# A nanobody against a calcineurin-like phosphoesterase domain

A tyrosine on a strand near the target's C-terminus offers a binder both a backbone to hydrogen-bond with and a ring to pack against. The target is a calcineurin-like phosphoesterase domain-containing protein from Bacteroidota, and the binder is a nanobody.

Target sequence: MIAGKTKFLCLNTNALESDYSNPVPDFSFIEQERQKDITRFEQTVVVMHARPTSDQFNNNVASVFQYSIKQFPNLLYCTNGHDHIYQKEDIFKDGIIYYGTPNIGKRQFLIFTITKDHYTHELVSY

Starting nanobody: QVQLVESGGGLVQAGGSLRLSCAASGSISAFDDMGWYRQAPGKQREVVATSGRGLPPFYADSVKGRFTISRDNDKNTVDLQMNNLKPEDTADYYCRALDAKEENYVRFYWGQGTQVTVSS

Modelled complex:
């Protein structure tokens, strides 16, 4: 999905959904998406279910996952839902921060504002 | 306030070497990440190599074993040693620095670029 000049790469990363015919993460899909619409976006955000180091992420491929998403133009940050709490972690110590979104039962959500030279985030309670 | 200045680009024969250098001015603290990106005409800007706070550095597959990134946090500089250059390495090369020290604000800085041309 592209909004403005930002590609939102939405990935299934829940390893419990993986099988021989449907690998999770699907690295073939990631590479196909990297080749699409190359003139329509200048920066990338990854949206996923389970993040690397989570119990439902296939951590045997965590470094390959990092490598694959970093091939996208100007990867800004990643977001994940699975853990049900607000988190902020530079998992690989490379400046790419993984933001865990809170559980809807906590009446909270994250807002990101993205510009050409920065992004901000805000945890909102309602 | 922060300015990134690249240098070291130029024309080189295939199989040759170049060393790119990037210096940051106006910053008093180390960046969370510094790296090199490149863009050929009509193509998207792509990552070449990055050096964050973690080990080891990141390299695109197309440059692994040929390019080496090095970083000096005290001087806020990042260099790219490019060996065994190929015509497909021809591009504008850009330095990027990322500052994520503020709680809710992450900033990235780009240099103006330096041209690398590799002839056959």
């Amino acid at each position: 999905m592209i909004a403005g000049k930002t590609k939102f790469l939405c990935l299934n990363t829940n390893a419990l959904e993986s099988d021989y015919s449907n690998p999770v993460p699907d690295f073939s899909f990631i590479e196909q998406e990297r080749q699409k619409d190359i003139t329509r976006f200048e920066q990338t955000v990854v949206v996923m279910h389970a993040r690397p180091t989570s119990d439902q992420f296939n951590n045997n491929v965590a470094s390959v996952f990092q490598y694959s998403i970093k091939q996208f133009p100007n990867l800004l940050y990643c977001t994940n839902g699975h853990d049900h709490i607000y988190q902020k972690e530079d998992i690989f110590k490379d400046g790419i921060i993984y933001y865990g979104t809170p559980n809807i039962g906590k009446r909270q959500f994250l807002i990101f504002t993205i510009t050409k030279d920065h992004y901000t985030h805000e945890l909102v309670s309602y | 306030q922060v300015q990134l200045v690249e240098s070291g680009g130029g024309l080189v024969q295939a199989g040759g070497s170049l060393r790119l250098s990037c210096a940051a001015s106006g910053s008093i603290s180390a960046f969370d990440d510094m790296g090199w990106y490149r863009q050929a005409p009509g193509k998207q800007r792509e990552v070449v190599a990055t050096s964050g706070r973690g080990l080891p550095p990141f390299y695109a597959d197309s440059v692994k074993g040929r390019f080496t990134i090095s970083r000096d946090n005290d001087k806020n500089t990042v260099d790219l040693q490019m060996n065994n250059l190929k015509p497909e390495d021809t591009a504008d090369y850009y330095c990027r620095a990322l500052d994520a020290k503020e709680e809710n604000y992450v900033r990235f800085y780009w240099g103006q670029g330096t041209q690398v041309t590799v002839s056959s």

All structures and binding outcomes here are predictions, with no measurements behind them. Numbering is sequential along each chain rather than by an antibody scheme, and residues are the nanobody's unless assigned to the target. Each step makes substitutions in the template, the best design so far, and is compared with it.

## CDR3 and CDR2 beside the target's strands and loops

What does Leu98Tyr do in CDR3? The variant is predicted to bind much more weakly. Leu98 rests against target Gly95, whereas the tyrosine variant cannot be placed reliably. A glycine lets neighbours approach the backbone closely, so the ring may simply lack room.

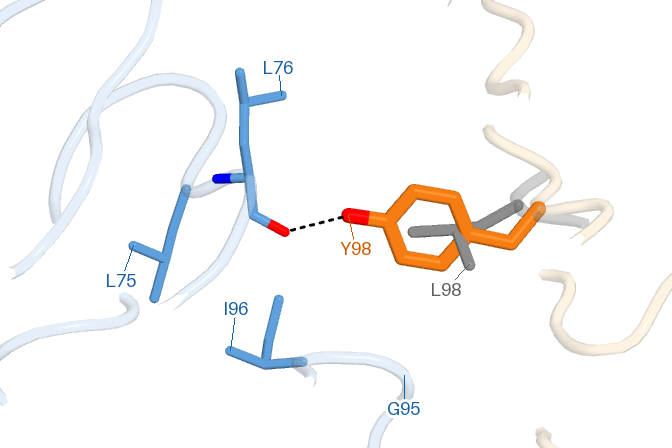
Leu98Tyr near target Gly95 and Ile96, with the old side chain gray, the new one orange and target residues blue. Here and below, any dashes link polar atoms that lie close in one sampled model; a bond that most other predictions lack is treated as absent in the text.

How does Arg53His in CDR2 fare? Predicted affinity is about the same, and the template stays. Histidine gives up the salt bridge to target Asp90 but keeps the backbone hydrogen bond to target Lys93, suggesting that the charge pair adds little.

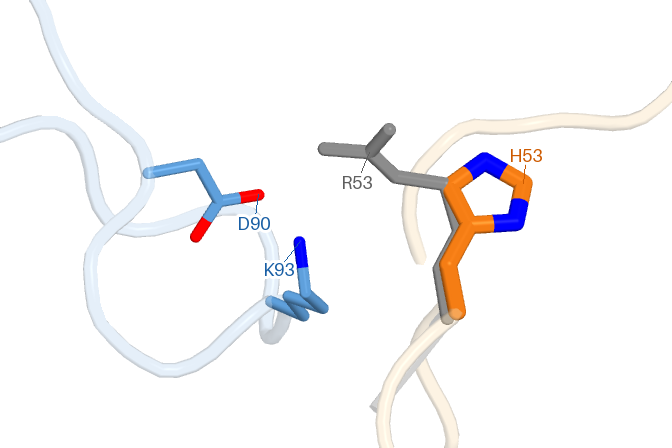
Arg53His beside target Asp90 and Lys93.

What follows from Gly54Tyr in CDR2 with Asn104Asp and Phe108Leu in CDR3? The combination is expected to reduce affinity sharply. The original residues make backbone hydrogen bonds to target Lys93, His121 and Asp117, respectively. No dependable pose emerges for the variant, so its contacts cannot identify the cause.

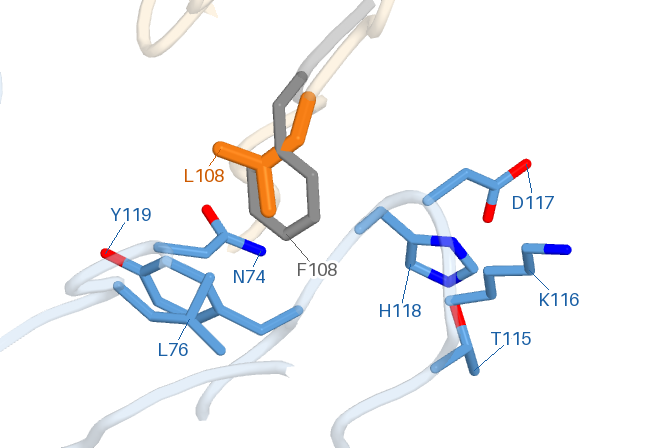
Phe108Leu with target Leu76, Asp117, His118 and Tyr119.

How does CDR3 respond to Tyr105Ser? This design is predicted to bind more tightly and becomes the template. Tyrosine hydrogen-bonds to target His118 and packs against it and target Thr120, while serine only grazes that strand. Asn104 also loses one hydrogen bond to target His121. These lost contacts do not explain the gain.

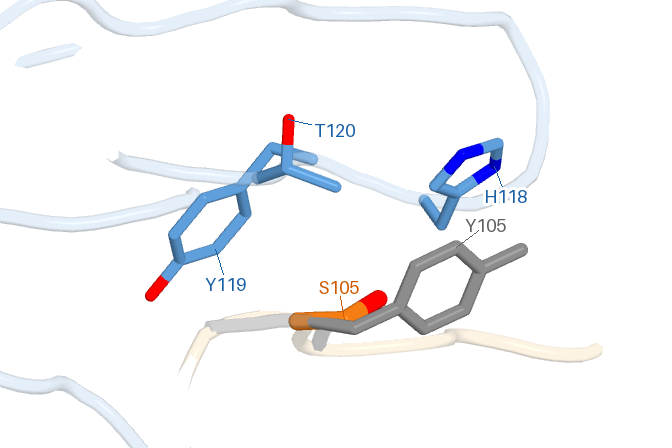
Tyr105Ser over target His118, Tyr119 and Thr120.

What about Leu98Ile with Asn104Thr, both in CDR3? The pair is expected to enhance affinity and is carried forward. Ile98 still meets target Gly95, and Thr104 keeps the backbone bond and packing with target His121. Phe108 trades target Lys116 for Tyr119, while Asp61 and Arg96 each lose a hydrogen bond. Both new residues are beta-branched and may favor an extended backbone, though neither can be credited alone.

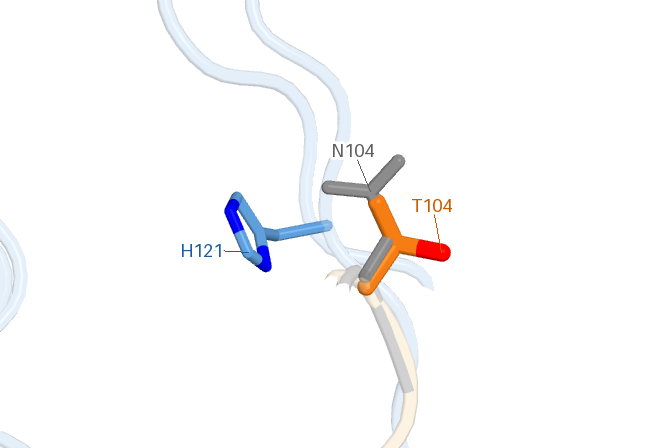
Asn104Thr beside target His121.

## Around target Lys88, Lys93 and Asp94

What happens with Gly52Tyr in CDR2 and Ala100Pro in CDR3? The nanobody is predicted to bind far more weakly. Gly52 lightly touches target Lys93 and Asp94, Ala100 brushes target Ile97, and the variant has no trustworthy pose. Crowding by the ring or a backbone constrained by proline could be responsible.

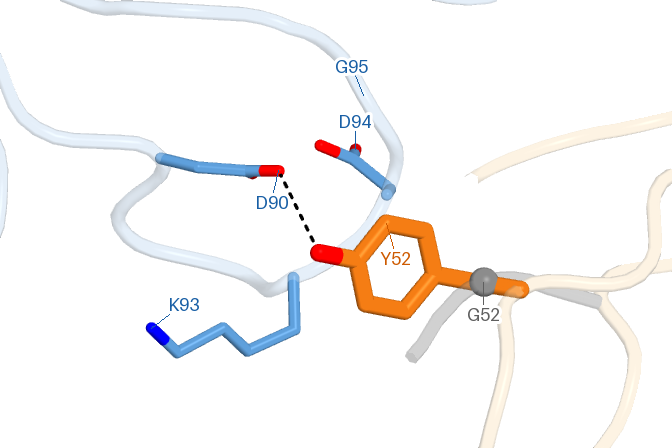
Gly52Tyr near target Asp90, Lys93, Asp94 and Gly95.

How do Asp32Arg, Thr50Ala and Glu103Val, one in each CDR, act together? They are expected to reduce affinity greatly. Arg32 goes beyond aspartate's faint contacts to bond with the backbone of target Leu75, Leu76 and Gly95. Ala50 loses the hydrogen bond to target Lys70, and Val103 packs against target Lys88 instead of bonding to it. The nanobody sits differently, so the new contacts are not simple additions to the old interface.

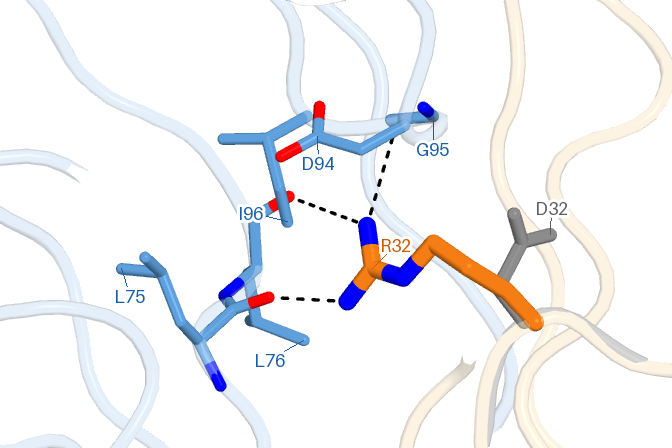
Asp32Arg near target Leu75, Leu76 and Gly95, with the old binder laid onto the new pose.

Does Arg53Ser in CDR2 alter binding? Expected affinity is essentially unchanged, so arginine stays. Serine, like histidine earlier, preserves the backbone hydrogen bond to target Lys93, an interaction that needs no long side chain.

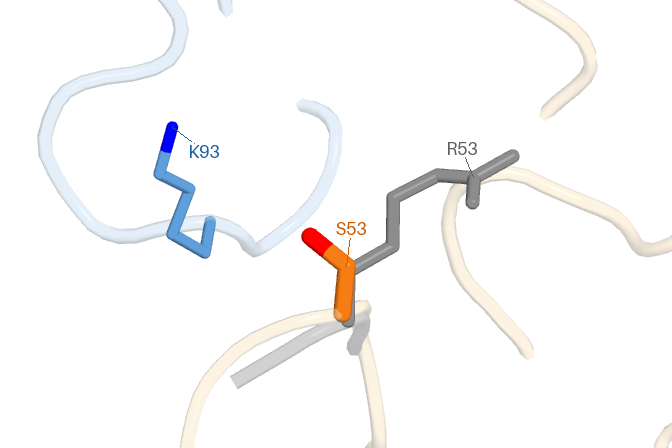
Arg53Ser beside target Lys93.

What comes of Gly52Asp in CDR2 plus Glu103Leu and Phe108Met in CDR3? The result is predicted to bind much more weakly. Asp52 presses against target Lys93 and Asp94, Leu103 gains packing with target Lys88 and Ile97, and Met108 keeps target Leu76 but loses Tyr119. An acid beside another acid, or the missing aromatic ring, may outweigh the added contacts.

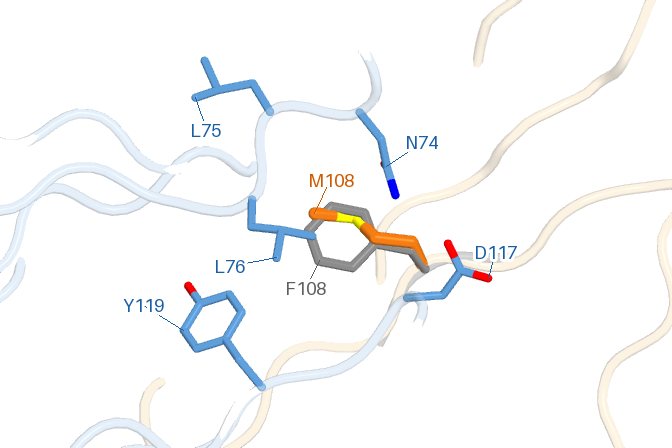
Phe108Met among target Leu76, Asp117 and Tyr119.

## The target's Tyr67 helix and Tyr119 strand

Where does Tyr59Phe in CDR2, with Glu103Trp and Val106Tyr in CDR3, lead? This step is expected to reduce affinity substantially. Position 59 still skims target Tyr67. Both larger CDR3 residues keep their backbone bonds and add packing against target Lys88, to which Tyr106 also hydrogen-bonds. The contacts leave the loss unexplained, although two large rings here may strain the loop.

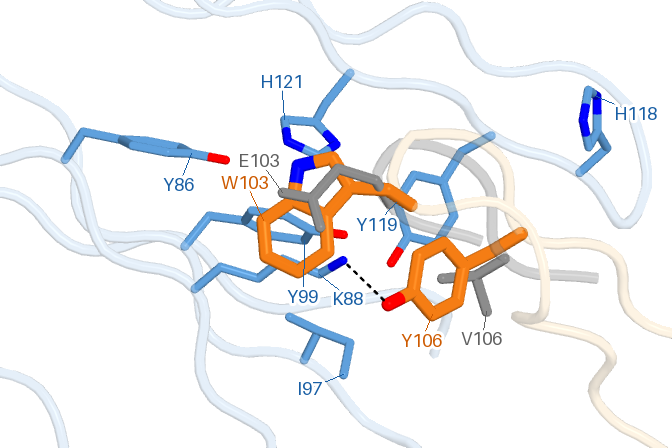
Val106Tyr and Glu103Trp near target Lys88, Ile97 and Tyr119.

What is the effect of Tyr59Gln in CDR2 with Ile98Thr and Phe108Leu in CDR3? The variant is predicted to bind more weakly. Gln59 stays marginal at target Tyr67, Thr98 has little of isoleucine's contact with target Gly95, and Leu108 exchanges target Tyr119 for His118. Poorer nonpolar packing is a plausible cause, though hydrogen bonds also rearrange elsewhere.

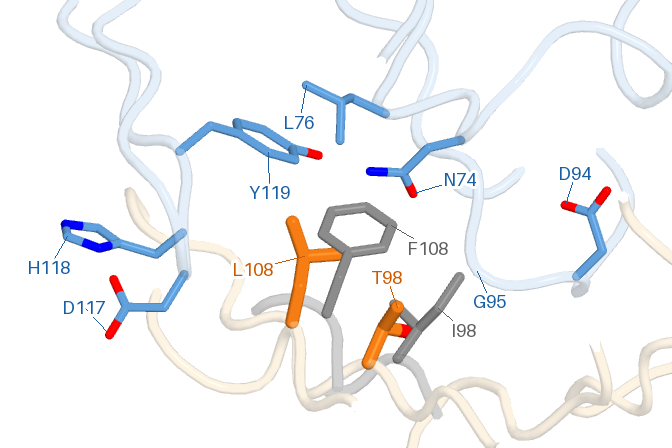
Phe108Leu and Ile98Thr with target Leu76, Gly95, His118 and Tyr119.

## CDR2 against the target's Asp94 loop

How does CDR2 take Gly52Leu with Arg53Glu? Together they are expected to reduce affinity markedly. Leu52 packs against target Asp94, which glycine hardly reaches, but Asp33 loses its own contact there and Glu53 lacks the backbone bond to target Lys93. Added bulk or negative charge may push the loops apart.

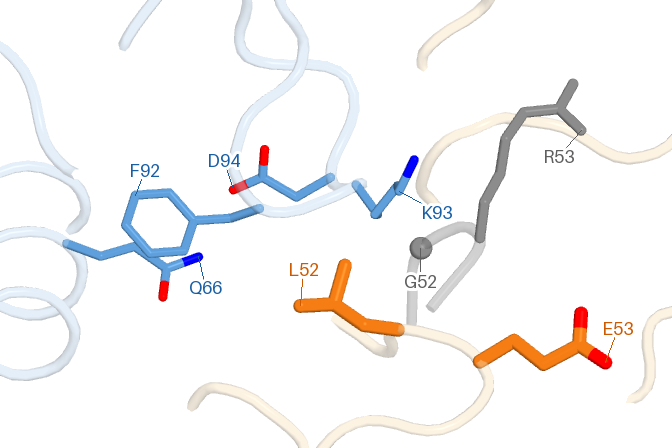
Gly52Leu and Arg53Glu near target Lys93 and Asp94.

And Gly52Glu alone? This design is predicted to bind far more weakly. Glutamate gains a salt bridge to target Lys70 and packs against target Lys93 and Asp94, bringing like charges close at the latter. Repulsion may contribute, but the tyrosine and leucine variants also fare poorly, so limited room is the inference that fits them all.

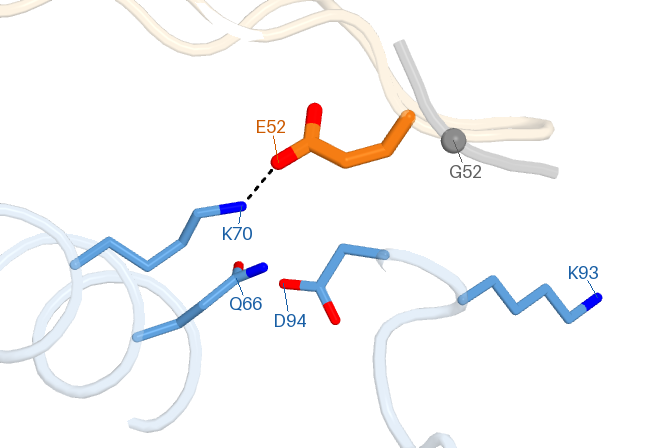
Gly52Glu among target Lys70, Lys93 and Asp94.

## The CDR3 strand and its surroundings

What do Ile98Asp, Thr104Asn and Arg107Asn do to CDR3? They are expected to reduce affinity by a wide margin. Asp98 nearly loses touch with target Gly95, and Asn107 replaces a salt bridge to target Asp117 with a hydrogen bond to target His118. CDR2 loses hydrogen bonds too. Asn104 contacts target His121 as threonine does, which makes the other substitutions likelier causes.

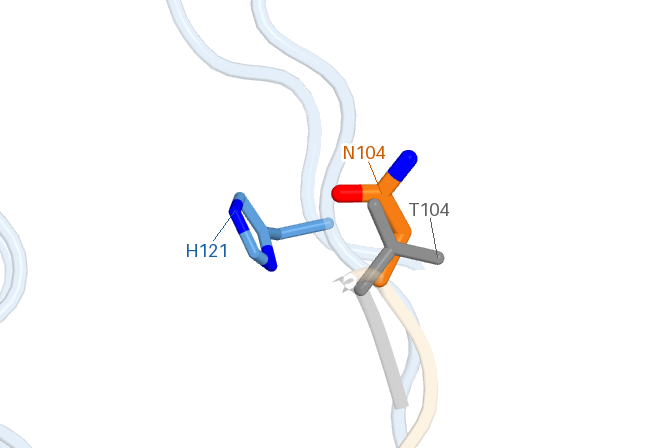
Thr104Asn next to target His121.

How does Asp33His in CDR1 combine with Val106Phe in CDR3? The double variant is predicted to bind much more weakly. In the template, Asp33 lies against target Asp94, while Val106 packs and pairs its backbone with target Tyr119. The variant's placement is uncertain. As with Val106Tyr, a ring may fit poorly, but neither step isolates that effect.

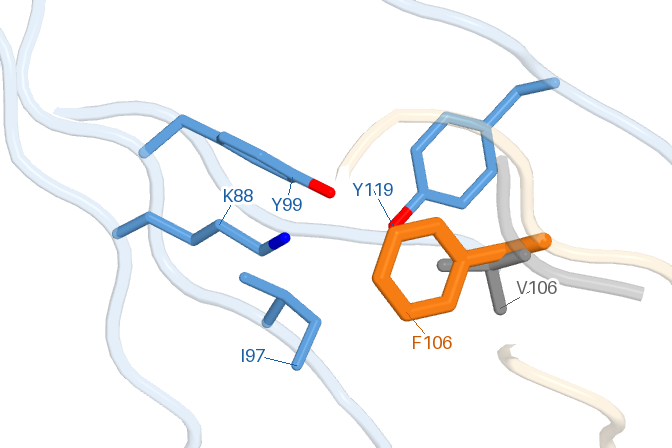
Val106Phe near target Lys88, Ile97, Tyr99 and Tyr119.

What results from Thr50Ser and Tyr59Arg in CDR2 with Ser105Arg in CDR3? The design is predicted to bind more tightly, and all three enter the template. Arg105 lies across target His118 and Thr120, which serine only grazes. Ser50 loses the hydrogen bond to target Lys70, and Arg59 remains peripheral to target Tyr67. Gly54 and Asp61 gain backbone bonds to target Lys93 and Tyr67, respectively. The new packing and bonds may help, but individual shares are unknown.

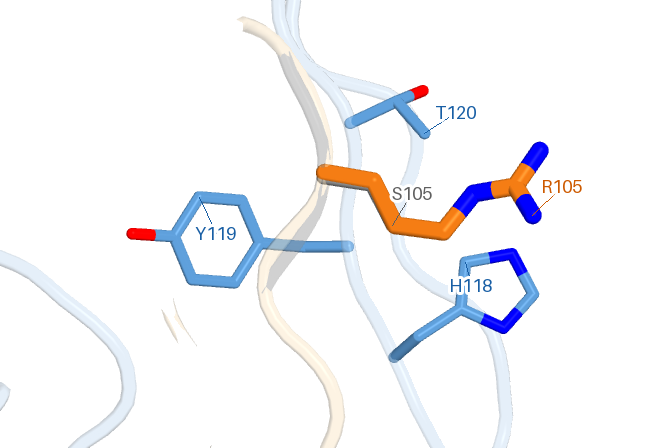
Ser105Arg over target His118, Tyr119 and Thr120.

Do Arg96Glu and Arg105Lys in CDR3 change the picture? The pair is expected to reduce affinity. Lys105 keeps arginine's packing partners, target His118 and Thr120, while Glu96 loses a faint contact with target Asn74 and Leu75. Such small differences explain little, though the charge reversal may matter.

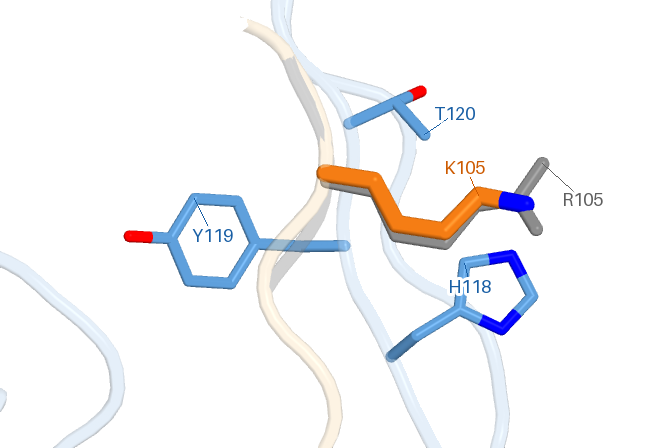
Arg105Lys beside target His118, Tyr119 and Thr120.

What happens with Arg59Tyr in CDR2 and Val106Gly in CDR3? The variant is predicted to bind far more weakly. Tyr59 lacks arginine's light touch on target Tyr67, and Gly106 loses both packing and backbone pairing with target Tyr119. The pose shifts, and CDR2 sheds bonds to target Asp90 and Lys93. Since earlier templates carry Tyr59, flexible glycine loosening the strand is the likelier cause.

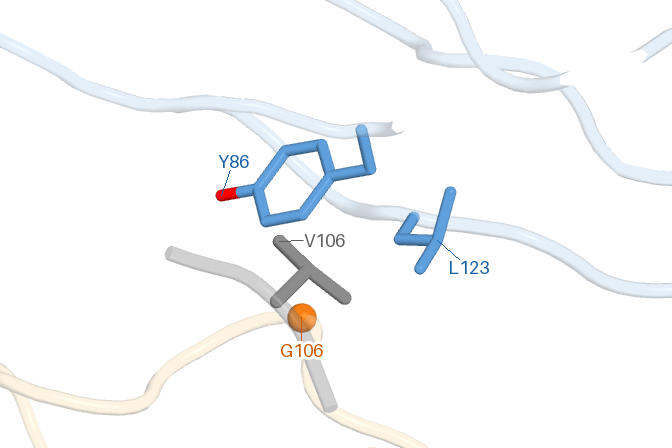
Val106Gly with target Tyr86 and Leu123, the old binder laid onto the new pose.

## The whole interface

The best design carries Thr50Ser, Tyr59Arg, Leu98Ile, Asn104Thr and Tyr105Arg, and is predicted to bind much more tightly than the starting nanobody.

Final sequence: QVQLVESGGGLVQAGGSLRLSCAASGSISAFDDMGWYRQAPGKQREVVASSGRGLPPFRADSVKGRFTISRDNDKNTVDLQMNNLKPEDTADYYCRAIDAKEETRVRFYWGQGTQVTVSS

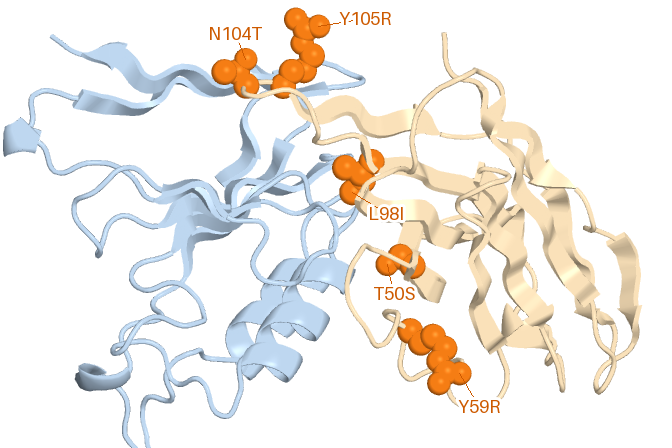
The final complex, with the target pale blue, the binder pale orange and side chains that differ from the start as orange spheres.

The predictions favor a CDR3 that pairs like a strand with the target, the backbones of Thr104, Val106 and Phe108 bonding to target His121, Tyr119 and Asp117. The favored side chains are beta-branched at 104 and 106, aromatic at 108 against target Leu76 and Tyr119, and aliphatic at 98 against target Gly95. At 105, designs with serine or arginine do better than the one starting with tyrosine. Most of these preferences come from combined substitutions and remain tentative.

In CDR2, the predictions favor glycine at 52 and backbone bonding to target Lys93, with arginine, histidine or serine all tolerated at 53. Phe58 and framework Asp61 meet target Tyr67, and framework Gln44 bonds to the backbone of target Ile38 and Phe41, though no step varies them.

The choices to avoid appear to be a bulky or acidic side chain at 52, a ring or polar group at 98, a ring or glycine at 106, and loss of the ring at 108. Extra contacts alone are a poor guide to predicted affinity against this target.